Client: The target is a SPOR domain-containing protein from Betaproteobacteria.

Target sequence: MAPPAPAPESREAEAGAKGLESRFSAGLALLEATSGPRYVVQLMMTDARDPAYIQAYLAEATRTLRPEDLFLYPSGSGDSPKVGVLYGAFQTRKEATEAMAALPANLRQFRPYVRAVESVRNDLRRRTPA

Starting nanobody sequence: QVQLQESGGGLVQAGGSLRLTCALSERISSVDTMGWFRQPPGKEREFVASLVVSVGYKHYTDSVKGRFTISRDNAENTLYLQMNSLKTEDTAVYYCAASNYGLTRKSENYDYWGQGTQVTVSS

Consultant: Every structure and binding change discussed here is a computational prediction, not an experimental observation.

Client: The first round is Y101D, numbering sequentially along the chain. This CDR3 tyrosine rests against the target's L124. What happens?

Consultant: Predicted affinity decreases sharply, and the variant cannot be placed on the target with confidence. Aspartate is short and charged, so it probably cannot replace an aromatic ring against a leucine, even with target arginines nearby. The starting design remains the running best.

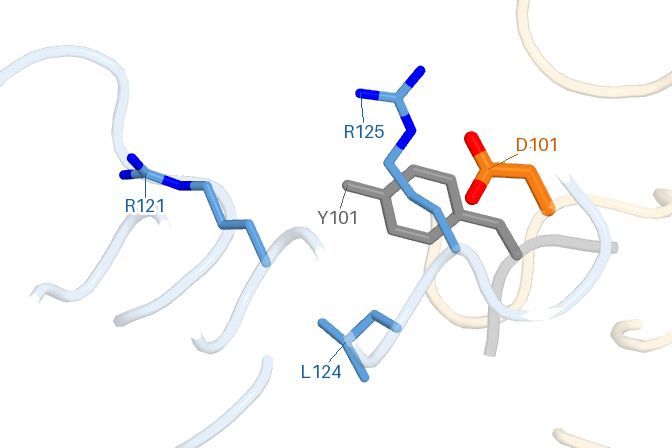
Y101D is shown with target R121, L124 and R125, with the old side chain gray, the new one orange and target residues blue, as in all the close-ups. Each close-up shows one of several predicted models, with close polar atoms joined by dashes; the text goes by what most predictions agree on, which may be fewer bonds.

Client: Next is S30T/S54A/Y57K. In CDR1, S30 grazes the target's R126. In CDR2, S54 touches target P81, and Y57 lies against target E21, F24 and S25.

Consultant: There is a large decrease in predicted affinity, with no dependable binding arrangement, so the edits are dropped. Trading a flat ring for a flexible, charged lysine beside F24 is a plausible cause, but the three edits arrive together and none can be singled out.

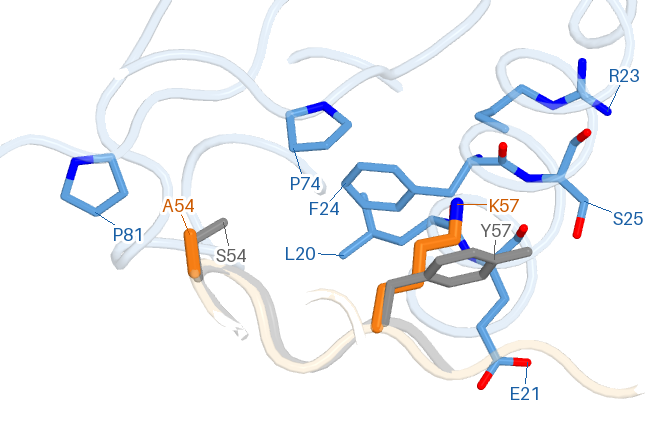
Y57K and S54A are shown with the variant laid onto the earlier design's pose, near target residues including E21, F24, S25 and P81.

Client: What about Y57L alone, at that same contact with the target's E21, F24 and S25?

Consultant: Predicted affinity decreases, and the variant's position on the target is uncertain. Leucine is hydrophobic, but it is branched and offers no flat face. This stretch of target helix seems to prefer a ring, so the running best keeps its tyrosine.

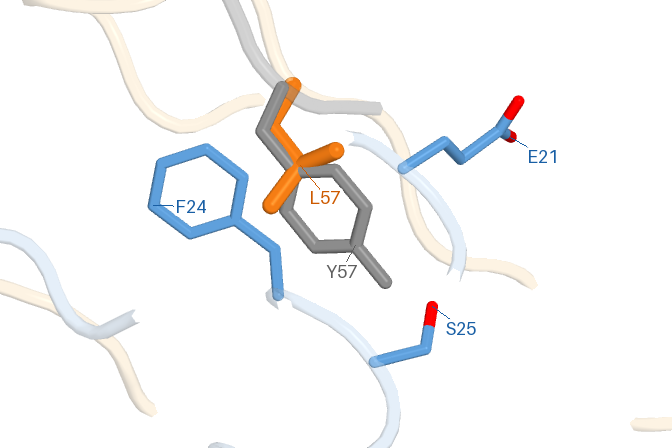
Y57L is shown beside target E21, F24 and S25.

Client: Now G102M, in CDR3. The glycine's backbone forms a hydrogen bond with the backbone of target L124.

Consultant: Predicted affinity is essentially unchanged. The hydrogen bond survives, and the methionine adds contacts with target P74, S75 and L124. There is apparently room for a flexible side chain, though the cost of holding it still may cancel what it gains. More contact does not necessarily make a better design, and the glycine stays.

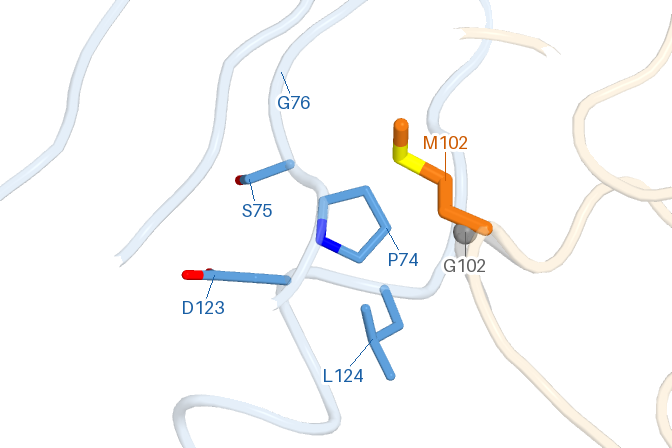
G102M is shown with target residues including P74, S75 and L124.

Client: How does T104Y fare? This CDR3 threonine makes a hydrogen bond to the target's E32.

Consultant: Predicted affinity decreases steeply, and no reliable complex emerges. Both residues carry a hydroxyl, but tyrosine holds it much farther from the backbone. It probably cannot make the same bond to E32, and its ring may crowd the target helix. The edit is not kept.

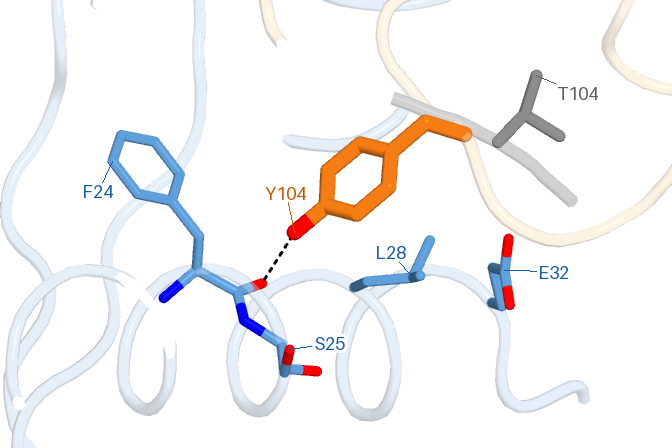
T104Y is shown with target F24, S25, L28 and E32.

Client: The next round combines S54D/G102Y/L103I. S54 touches target P81, G102 has its backbone bond to target L124, and L103 sits among the target's L28, P74 and L124.

Consultant: The combination brings a large decrease in predicted affinity and leaves the binding geometry unresolved. Aspartate puts a charge by a proline, tyrosine adds rigid bulk, and isoleucine moves a branch closer to the backbone in a hydrophobic cluster. Any of these could be responsible, and none is carried forward.

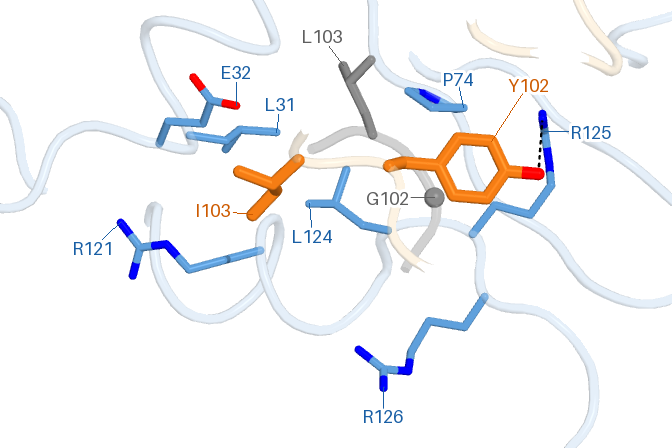
L103I and G102Y are shown with target residues including L31, P74, L124 and R125.

Client: And V55A? The valine, in CDR2, contacts the target's F24 and A48.

Consultant: Removing just two methyl groups decreases predicted affinity greatly, and the nanobody no longer has a convincing placement. Alanine is probably too small to fill the hydrophobic space beside F24. The running best retains valine.

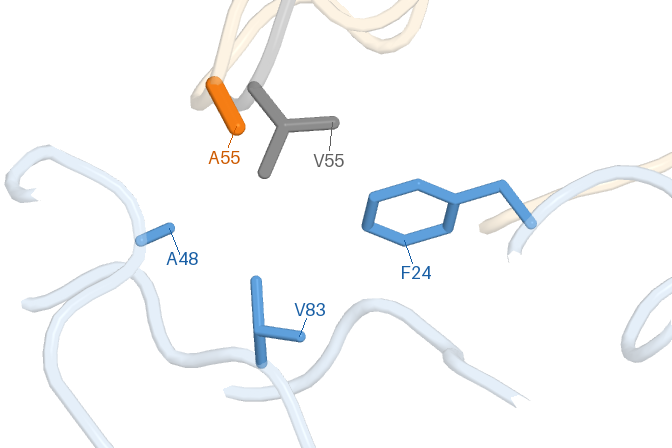
V55A is shown with target F24, A48 and V83.

Client: Then comes R105W. This CDR3 arginine lies against target L28 and holds target E32 through a salt bridge and a backbone hydrogen bond.

Consultant: Predicted affinity decreases by a wide margin, with no trustworthy structure for the complex. Tryptophan cannot form the salt bridge, and its double ring may fit poorly where the slender arginine lies along L28. The starting design is still the running best.

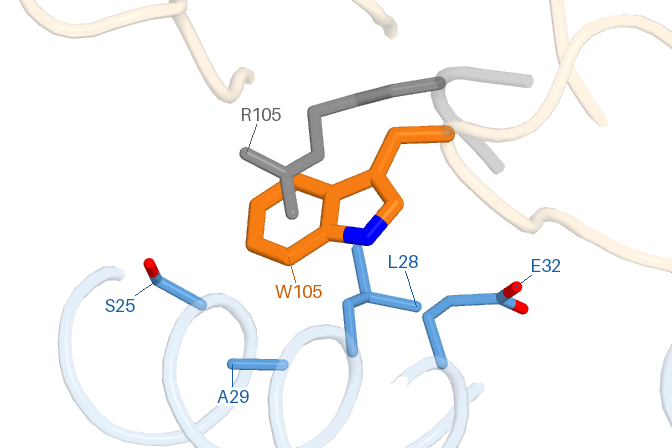
R105W is shown with target S25, L28, A29 and E32.

Client: What does N109R do? The asparagine, also in CDR3, only brushes the target's E32.

Consultant: Predicted affinity increases, and this becomes the running best. The contacts do not explain why: the new arginine sits near the target's R125, a like charge that would ordinarily repel it. A longer-range attraction to E32 is possible, but that is conjecture.

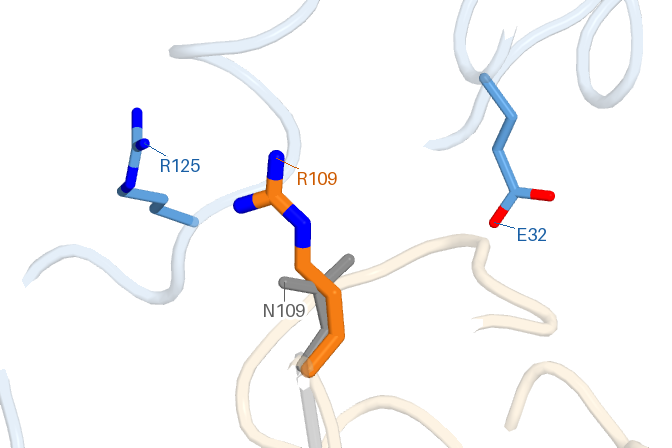
N109R is shown with target E32 and R125.

Client: On that background we have R105Y, replacing the arginine that touches target L28 and bonds to target E32.

Consultant: This time predicted affinity decreases. The tyrosine lies against L28 and E32, but the salt bridge and backbone hydrogen bond from position 105 are gone. The nanobody's K106 and R109 form salt bridges to E32 instead, which apparently does not make up the loss in this design. The running best keeps R105.

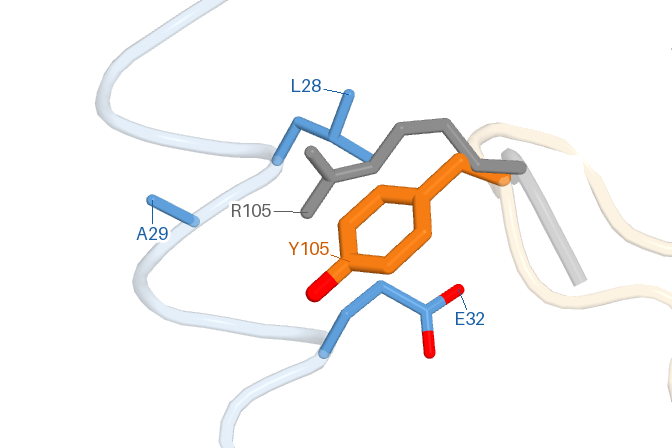
R105Y is shown with target L28, A29 and E32.

Client: Next is Y57F/R105Y/E108S. Y57 contacts target E21, F24 and S25, R105 engages target L28 and E32, and E108 in CDR3 has no lasting contact with the target.

Consultant: Together they increase predicted affinity, and all three enter the running best. F57 keeps the tyrosine's contacts, so the hydroxyl seems dispensable. Y105 lies against L28 and E32, S108 remains clear of the target, and the nanobody's R109 forms a salt bridge with E32.

Since R105Y alone is unfavorable, the gain appears to need Y57F, E108S or both. Phenylalanine may suit the surface around F24 better, and removing a negative charge may ease the loop's approach to E32. This round cannot separate those explanations.

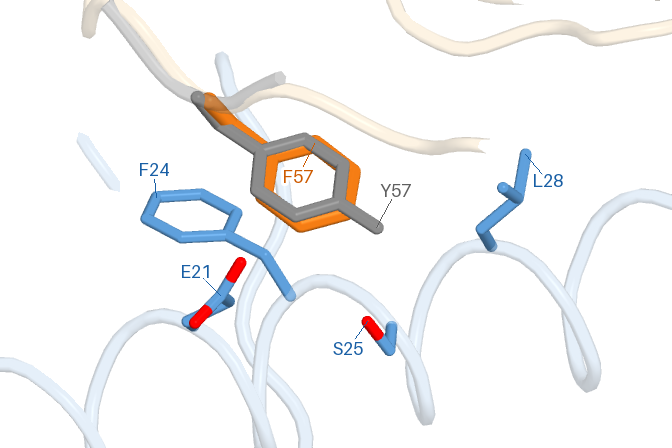
Y57F is shown with target E21, F24, S25 and L28.

Client: How about Y101E? In the running best, the tyrosine touches both L124 and R125 of the target.

Consultant: A large decrease in predicted affinity follows, and the docking becomes unreliable. Glutamate reaches farther than aspartate and could in principle pair with R125, yet it also fares badly. The likely lesson is that the ring's broad contact matters more here than an opposite charge. Y101 stays.

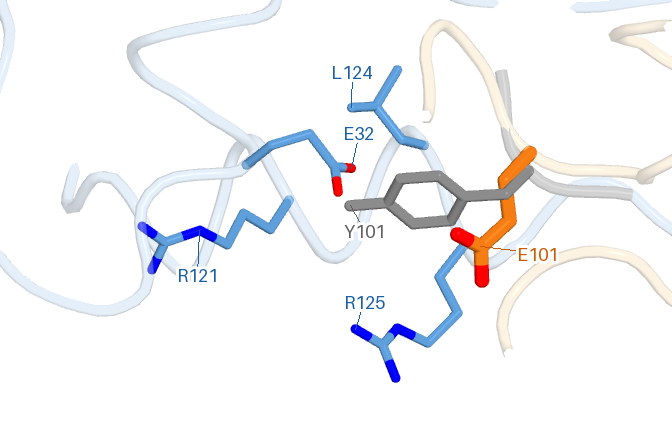
Y101E is shown with the variant laid onto the earlier design's pose, near target E32, R121, L124 and R125.

Client: Now V52T, in CDR2, where the valine rests on the target's P74.

Consultant: Predicted affinity increases, giving a new running best. Threonine has nearly the shape of valine, with a hydroxyl in place of one methyl, and it keeps the P74 contact. Elsewhere, the nanobody's L103 gains contact with target G27, and its R109 is no longer close to target R125. The hydroxyl makes no evident bond to the target, so the benefit may come from a small shift in how the loops sit.

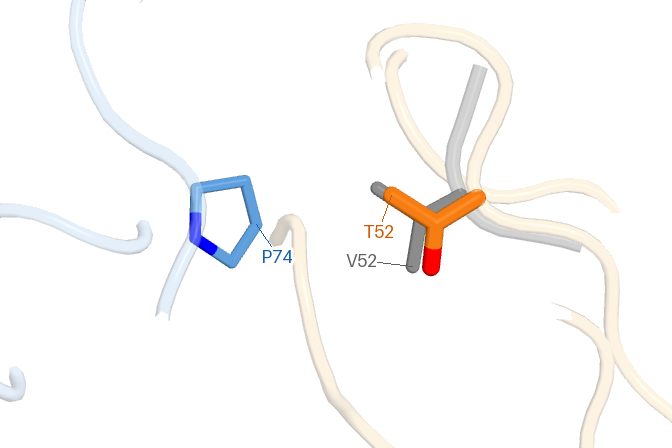
V52T is shown beside target P74.

Client: What happens with F57Y/Y101R/Y105R? F57 lies against target E21, F24 and S25. Y101 touches target L124 and R125 and now has a hydrogen bond to R125, while Y105 contacts target L28 and E32.

Consultant: Predicted affinity decreases heavily, and the model cannot settle on a bound arrangement. Two of the edits restore starting residues, which makes Y101R the natural suspect: it removes the ring and puts a positive charge beside R125. That fits the other edits at 101, but this round does not isolate it. The running best is unchanged.

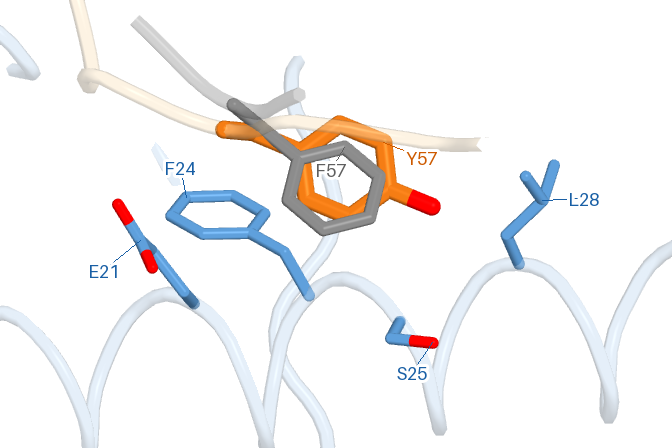
F57Y is shown with target E21, F24, S25 and L28.

Client: And V55I? In the running best, this valine contacts the target's F24.

Consultant: The larger side chain decreases predicted affinity. Isoleucine keeps F24 and also reaches target P74, but the nanobody's T52 loses its own contact with P74, and its L103 loses target G27. The extra carbon seems to displace its neighbors. With alanine apparently too small and isoleucine too large, valine stays.

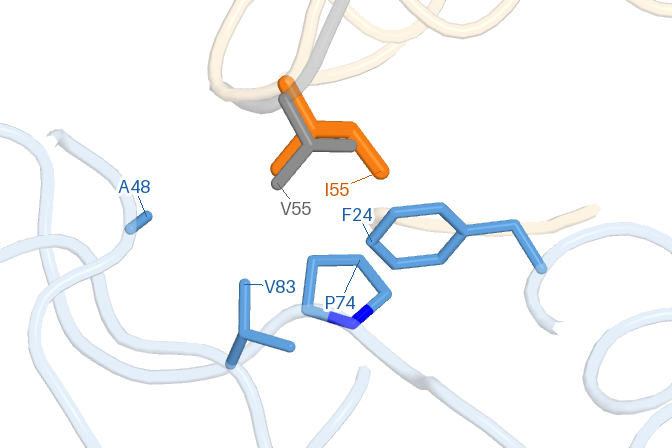
V55I is shown with target F24, A48, P74 and V83.

Client: Which design is best overall?

Consultant: It is the one from the V52T round, carrying V52T/Y57F/R105Y/E108S/N109R. Its predicted affinity shows a large increase over the start, and its interface is modelled with confidence.

Final nanobody sequence: QVQLQESGGGLVQAGGSLRLTCALSERISSVDTMGWFRQPPGKEREFVASLTVSVGFKHYTDSVKGRFTISRDNAENTLYLQMNSLKTEDTAVYYCAASNYGLTYKSSRYDYWGQGTQVTVSS

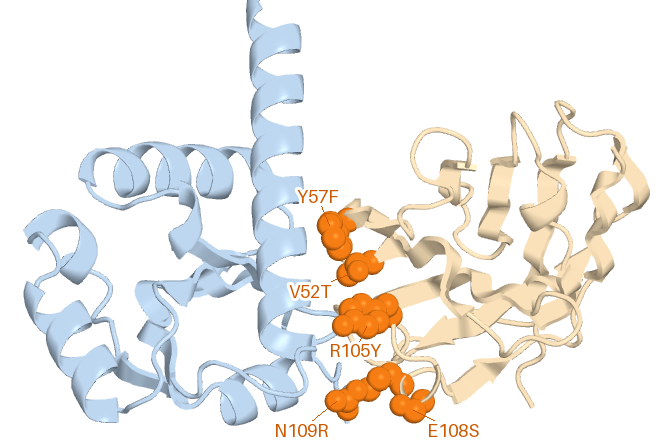
The whole final complex is shown with the target pale blue, the nanobody pale orange and the side chains that differ from the start as orange spheres.

Client: So what does this target want from a binder?

Consultant: The predictions favor a closely fitted hydrophobic center with polar anchors around it. The nanobody's L103 sits among target G27, L28, Y73, P74 and L124, although it is never edited alone. In CDR2, they favor threonine at 52 against target P74, valine at 55 against target F24, and an aromatic ring at 57 along target E21, F24 and S25. H59 adds contact with target L28.

On one side, target L124, R125 and R126 are held by the nanobody's Y101, backbone hydrogen bonds from V31, N100 and G102, and a salt bridge from D32. On the other, target E32 takes a hydrogen bond from T104 and a salt bridge from K106. Arginine is favored at 109, though it has no steady contact in the final model, and tyrosine at 105 comes out ahead only in company with F57 and S108.

The predictions argue against a charge in place of the ring at 101, losing the ring at 57, shrinking or enlarging V55, and introducing tyrosine at 104 or tryptophan at 105. Near the center of this interface, they favor keeping each side chain's shape over adding bulk.